# Designing a nanobody against a Deinococcus DinB-like protein

The target is a DinB-like domain-containing protein from Deinococcus.

Target sequence: MNLGTTQGLRDGLLEVQETVSDYVRGLSDPQFTAGTAERWSPAHHLDHLYRSNTPVAAALGIRERLPYVAPDQQRRSFGEVQAAYRTRLAAGAQASGRFLPEPANDLGVQLELYRGSLKALHEQMQGWSDDELDARGMPHPALGVLTAREMLYFTIEHNLHHLRGMQARLEQS

Starting nanobody, numbered sequentially rather than by an antibody scheme: EVQLVESGGGLVQTGDSLRLSCAASGSTSSITLMAWFRQAPGKQRELVARVTVDDNKGYADFAKVRFTISRDTAKQTVYLQMSSLRPEDTAVYYCAVVVRYRLYWGQGTQVTVSS

Backbone model:
Amino acid sequence: MNLGTTQGLRDGLLEVQETVSDYVRGLSDPQFTAGTAERWSPAHHLDHLYRSNTPVAAALGIRERLPYVAPDQQRRSFGEVQAAYRTRLAAGAQASGRFLPEPANDLGVQLELYRGSLKALHEQMQGWSDDELDARGMPHPALGVLTAREMLYFTIEHNLHHLRGMQARLEQS
Amino acid sequence: EVQLVESGGGLVQTGDSLRLSCAASGSTSSITLMAWFRQAPGKQRELVARVTVDDNKGYADFAKVRFTISRDTAKQTVYLQMSSLRPEDTAVYYCAVVVRYRLYWGQGTQVTVSS
């Protein structure tokens, strides 16, 4: 899958959406809610993803108001964004503020919110060209200014990171 | 923006029935799910029942037999029919709706079930 194209990004986001959704659908209610604010449950991870995806969708919806990234700023591949994020995680980056989860503690409600956040993101990508994805910028709290493409790379990796967090949590139970 | 008004709570006896109502107003055209949650003192807020616009219903285990969720789409209103009430059903009951992928909460209505 070539994430360097608009269609490849759409396909990657849809694949992540379905992979996370299918995993969550396979959980029992006790498995979904087993955790605390200090040791996140799958519900915490899923609500955090919902809260993280929603601002990205909103930013895509205001394309004409987004600033241009400096022409000399080096563009990063998916692998480079992934590595940068993993470096920040190793240095202790954590969710804070509005990104902290407050889940509804119901699988059906929380899954609808999660899926809706990625559906909104996919819908807002319509009309974006590859040139604009590489030209328009968005701030990231840990990674600095990212192009819109790089933010979508981050979104893909971020969703997979928290999927792994859900899986690891239940393996320890 | 969506506003939710719950009604129908109050003090009742063990074994009684109550019907809770929640009217949604404002930007309600995109409602995809309506639900009731409850929170007893010292406990986490928990689902009671939910209903989608496709009329798919879900219930918590404690509610499956005794409670029924329904909705009136013309009035944008969701109902919770509660029967055979017990003291452990004492809680603040919250209406919730999903509109454009966001969850909105009502202010809650107190239900108190005495012996």

All structures and binding outcomes described here come from computation, and none has been measured.

## CDR1, CDR3 and the target's helices

What happens when the starting nanobody, the first reference, receives L33->N in CDR1 and V98->R in CDR3?

The pair is predicted to be strongly deleterious. In the reference, binder L33 rests against target V109 and E112, and binder V98 against target L113, all on one helical stretch. The candidate cannot be placed on the target with confidence, so its new contacts are unknown. A polar amide and a long, charged side chain probably suit this largely nonpolar patch poorly, although the loss cannot be assigned to either one. Neither substitution is kept.

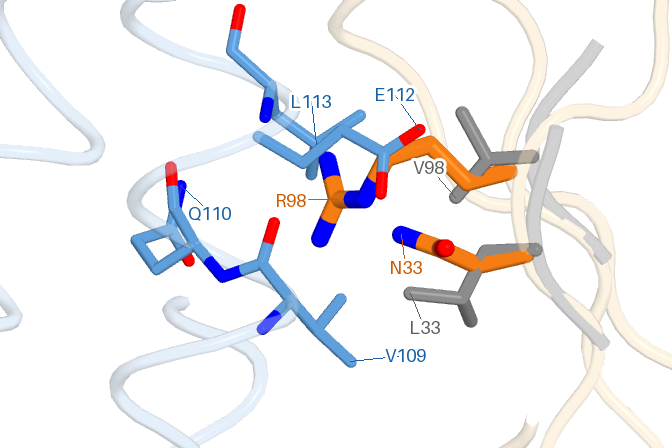
L33->N and V98->R overlaid on the reference pose near target V109, Q110, E112 and L113, with old side chains gray, new ones orange and target residues blue. Dashes in these pictures mark polar contacts in a single prediction; the description keeps to bonds found in a majority of the models.

How does a candidate with Y101->L and R102->Y, both in CDR3, compare?

It is predicted to be neutral. Binder Y101 hydrogen-bonds through its backbone to target Y50 and lies against target G116, K119 and A120. Leucine keeps that bond but lies against target T54, G116 and S117. Binder residue 102 only grazes target Y50 and L113, adding a light touch on T54 as tyrosine. Elsewhere, binder R100 gains a salt bridge to target E123. The gains and losses may roughly cancel, and the reference stays as it is.

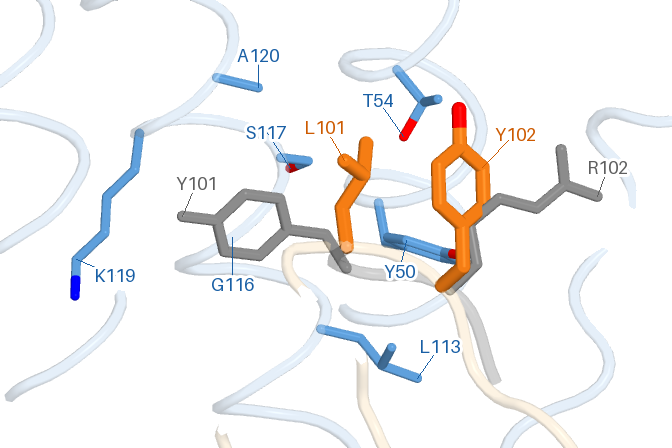
Y101->L and R102->Y with target Y50, T54, L113, G116, S117, K119 and A120.

What does Y101->K do on its own?

The prediction is strongly deleterious, and the substitution is dropped. Where tyrosine had its backbone bond to target Y50 and its packing along the helix, lysine yields no reliable bound arrangement. One possible reason is that its positive charge is unwelcome beside target K119, a problem that tyrosine and leucine do not face.

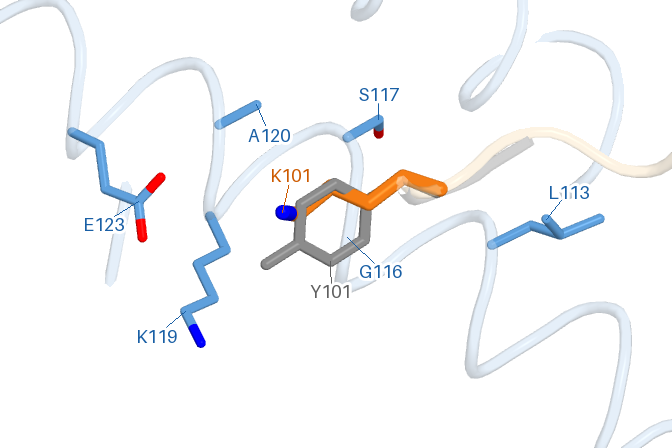
Y101->K with target L113, G116, S117, K119, A120 and E123.

What is the effect of L33->I in CDR1?

This substitution is predicted to be beneficial, and the candidate becomes the reference. Isoleucine touches target V109 and E112 just as leucine does, so the contacts alone do not explain the gain. It stays nonpolar while branching closer to the backbone, which may fit the helix surface more closely or steady the binder's loop.

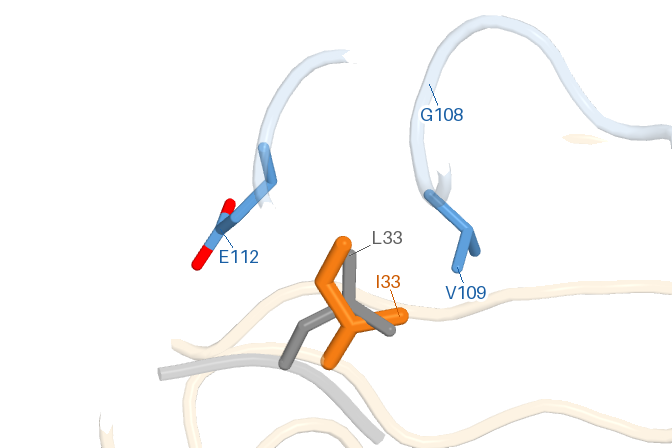
L33->I beside target G108, V109 and E112.

## CDR2 and the target's loop

With I33 in place, how does the binder respond to R50->Y in CDR2?

The change is predicted to be strongly deleterious. Binder R50 lies against D106 in a target loop and forms a salt bridge with it, whereas the tyrosine candidate has no dependable placement. Tyrosine can donate a hydrogen bond, but it lacks arginine's positive charge and flexibility. Loss of the charge pair is a likely cause, perhaps compounded by a poorly fitting ring. R50 stays.

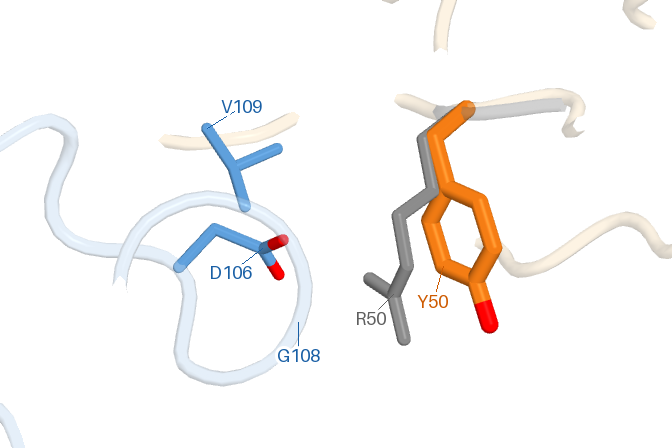
Binder R50->Y superimposed on the reference pose, with target D106, G108 and V109.

## Polar side chains in CDR1 and CDR3

What follows from combining T32->S in CDR1 with R102->Q in CDR3?

Together they are predicted to be beneficial, and both pass into the new reference. Serine, a threonine without the methyl group, preserves the hydrogen bond to target E112. Glutamine removes a positive charge and, like arginine, only brushes target Y50 and L113. These unchanged contacts offer no clear explanation, and either substitution or both could be responsible.

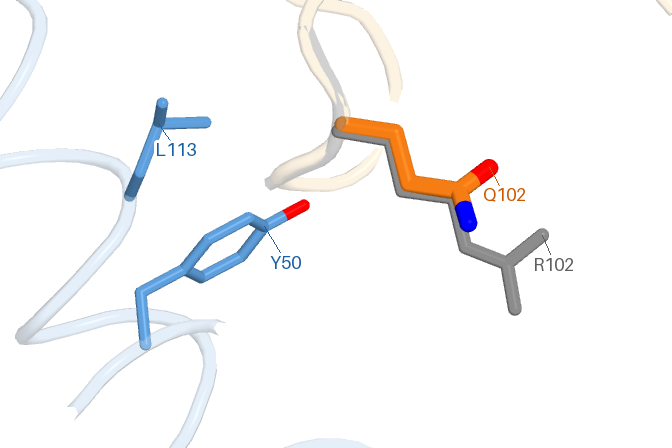
R102->Q near target Y50 and L113.

How does Y101->N in CDR3 fare against this reference?

Asparagine is predicted to be beneficial and is carried forward. In the reference, binder Y101 lies against target E112 and G116, hydrogen-bonds to target K119 and makes its backbone bond to target Y50. N101 retains the Y50 bond and the G116 contact, gives up the other two, and adds a hydrogen bond to the backbone of target L113. Glycine has no side chain, so G116 probably leaves the helix backbone accessible to a short amide.

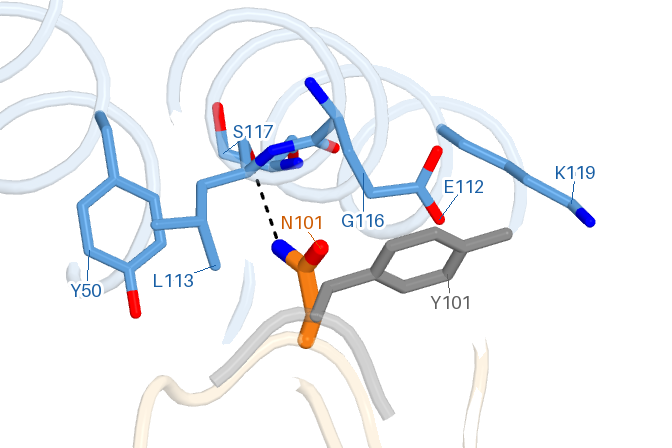
Y101->N among target Y50, E112, L113, G116, S117 and K119.

## Positions across the three CDRs

What do T28->D and S30->P do together in CDR1?

Their predicted effect is neutral, and neither is adopted. These binder positions make no lasting contact with the target before or after the change. The added negative charge therefore has no evident partner, and the loop appears to tolerate proline's restricted backbone.

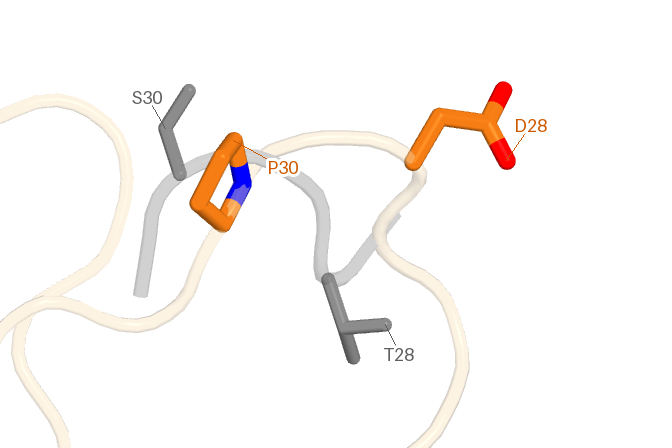
T28->D and S30->P, with the reference binder overlaid on the new pose and no target residue close enough to draw.

What is the outcome of L103->I in CDR3?

It is predicted to be deleterious, so leucine remains. Binder L103 spans target V109 and L113, while isoleucine reaches only L113. Binder N101 also loses its hydrogen bond to the L113 backbone. New hydrogen bonds to target N105, from binder Q44 and the backbone of binder R45, apparently do not compensate. The same exchange that helps at position 33 hurts here, which suggests that the position of the branch matters as well as nonpolar character.

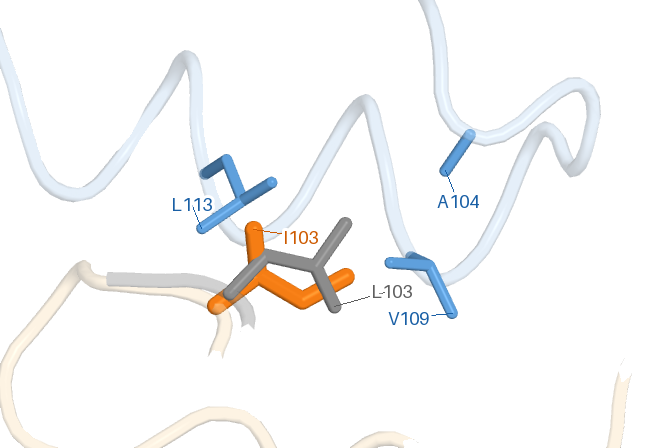
L103->I with target A104, V109 and L113.

How does T28->D behave as a single substitution?

Alone, it is predicted to be neutral. Neither threonine nor aspartate at this CDR1 position engages the target consistently, which probably leaves the charge little to influence. The reference keeps T28.

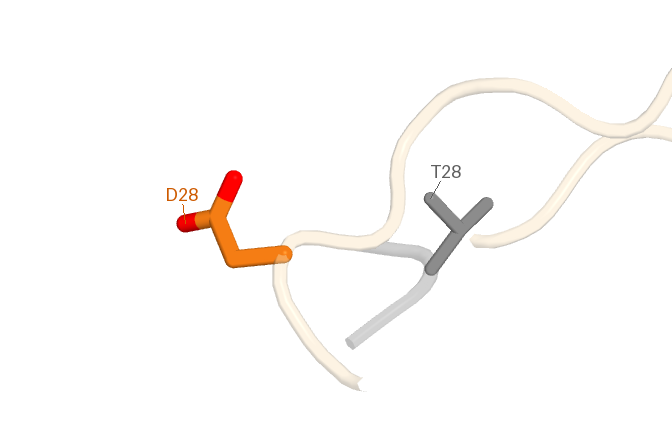
T28->D, with the reference binder laid over the new pose and no target residue within drawing range.

What comes of D54->E in CDR2?

A neutral result is predicted, and D54 is retained. Glutamate carries the same charge on a side chain one carbon longer, but neither residue holds a contact with the target. Belonging to a CDR does not by itself put a residue in the interface.

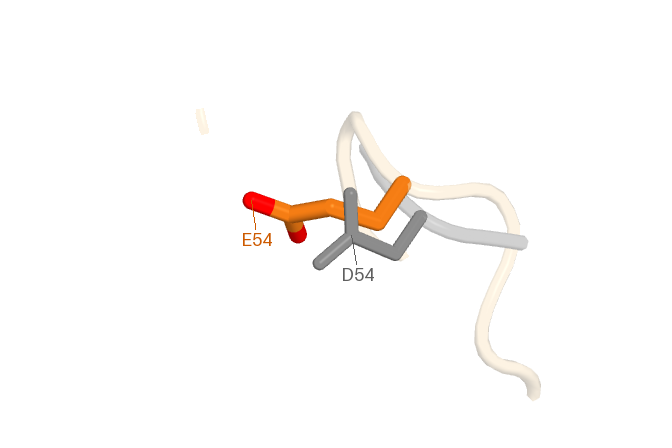
D54->E, with no target residue near enough to show.

Where does N101->H in CDR3 leave the candidate?

Histidine is predicted to be deleterious and is not kept. It preserves the backbone bond to target Y50 and the contact with target G116, but loses asparagine's hydrogen bond to the backbone of target L113. Although histidine can also donate a hydrogen bond, its larger ring may be unable to present the donor at a suitable distance and angle.

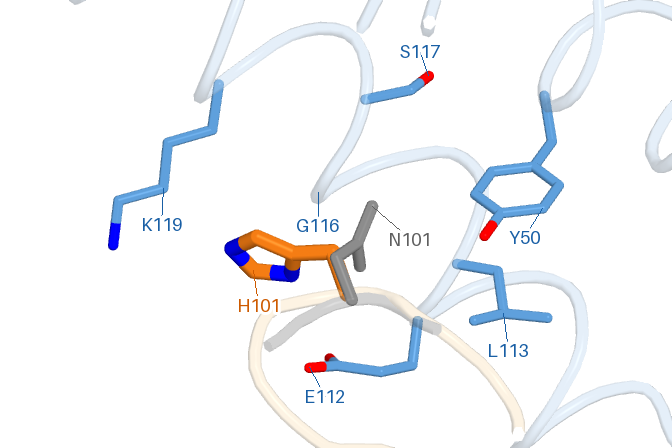
N101->H among target Y50, E112, L113, G116, S117 and K119.

What does S30->P do by itself in CDR1?

This candidate is predicted to be neutral, leaving the reference unchanged. Binder residue 30 has no persistent target partner as serine or as proline. With T28->D also neutral alone, their joint result is unlikely to conceal opposing effects.

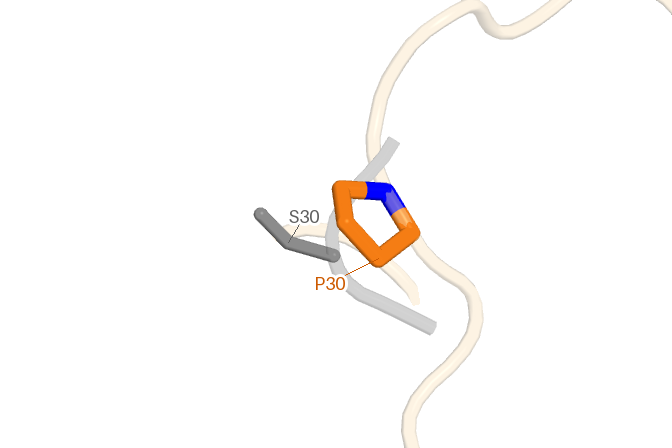
S30->P, with no target residue close enough to appear.

## CDR3 along the target's helix

What happens when CDR3 takes both N101->M and L103->Y?

The combination is predicted to be strongly deleterious and is discarded. In the reference, binder N101 bonds to target Y50 and L113, and binder L103 covers target V109 and L113. No trustworthy complex emerges for the candidate. Methionine lacks asparagine's side-chain donor, and tyrosine may be too bulky for leucine's place, but their contributions cannot be separated.

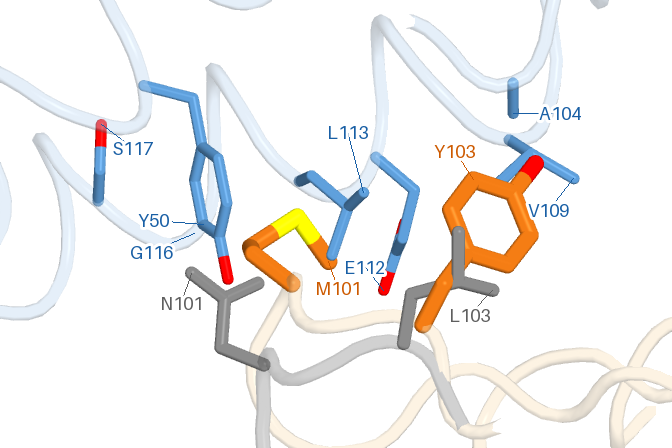
N101->M and L103->Y overlaid on the reference pose, with target residues including Y50, V109, L113 and G116.

How does L103->F fare with N101 left in place?

Phenylalanine is predicted to be strongly deleterious, and L103 stays. Leucine's packing against target V109 and L113 gives way to a model with no well-defined binding position. Because phenylalanine is also nonpolar, the likely difficulty is the size and flat shape of its ring.

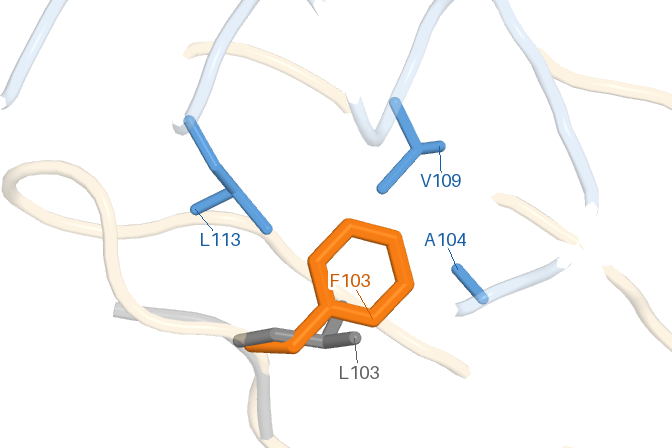
L103->F superimposed on the reference pose beside target A104, V109 and L113.

What results from L103->D?

A strongly deleterious effect is predicted, and the substitution is rejected. The candidate's placement is too uncertain to read contacts from it. In leucine's position, aspartate would press a charge against nonpolar target V109 and L113, probably shedding water without gaining a partner in return.

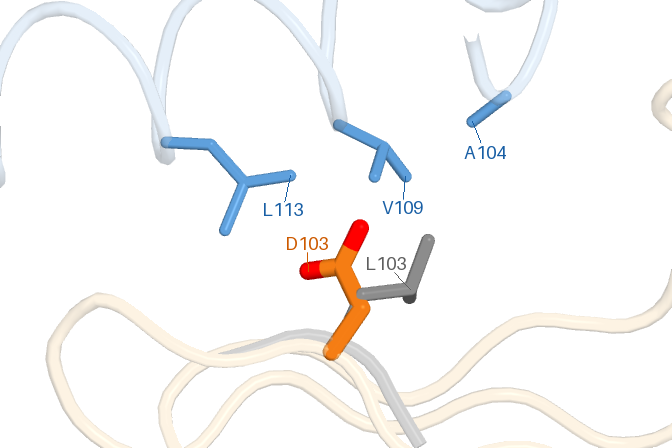
L103->D laid over the reference pose beside target A104, V109 and L113.

## The whole interface

The best design overall carries T32->S, L33->I, Y101->N and R102->Q. Together these substitutions are predicted to be strongly beneficial relative to the start, and the interface is modelled with confidence.

Final nanobody: EVQLVESGGGLVQTGDSLRLSCAASGSTSSISIMAWFRQAPGKQRELVARVTVDDNKGYADFAKVRFTISRDTAKQTVYLQMSSLRPEDTAVYYCAVVVRNQLYWGQGTQVTVSS

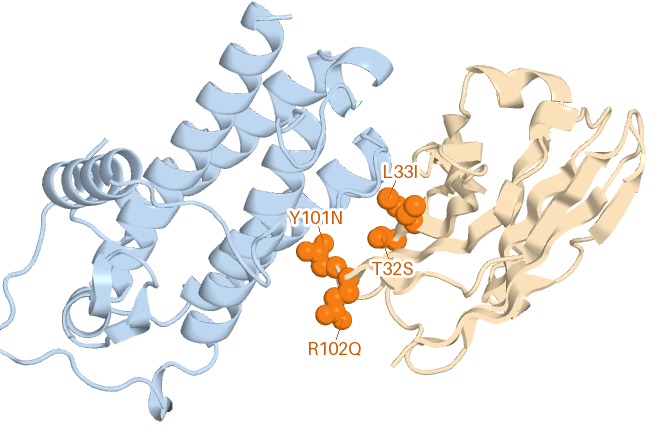
The final complex, with the target pale blue, the binder pale orange and side chains that differ from the start as orange spheres.

The predictions favor a binder that covers target V109 and L113 with aliphatic side chains of particular shapes: isoleucine at binder position 33, leucine at 103 and valine at 98, though that valine is never varied alone. At the neighboring target loop, they favor keeping binder R50 paired with target D106. The framework contributes here too, through positions left untested: binder F37 meets target A104, D106 and V109, binder L47 meets D106, and binder W105 meets A104.

Small polar side chains complete the modelled interface. Binder residue 32 hydrogen-bonds to target E112 as either serine or threonine, and serine is favored in combination with glutamine at 102. Asparagine is preferred at binder position 101, where it sits against target G116 and bonds to the L113 backbone while its own backbone holds target Y50.

The predictions argue against lysine at binder position 101, histidine in place of N101, tyrosine at 50, and isoleucine, phenylalanine or aspartate at 103. They also disfavor pairing L33->N with V98->R, or N101->M with L103->Y. The substitutions tried at binder positions 28, 30 and 54, which lack steady target contacts, offer no predicted gain.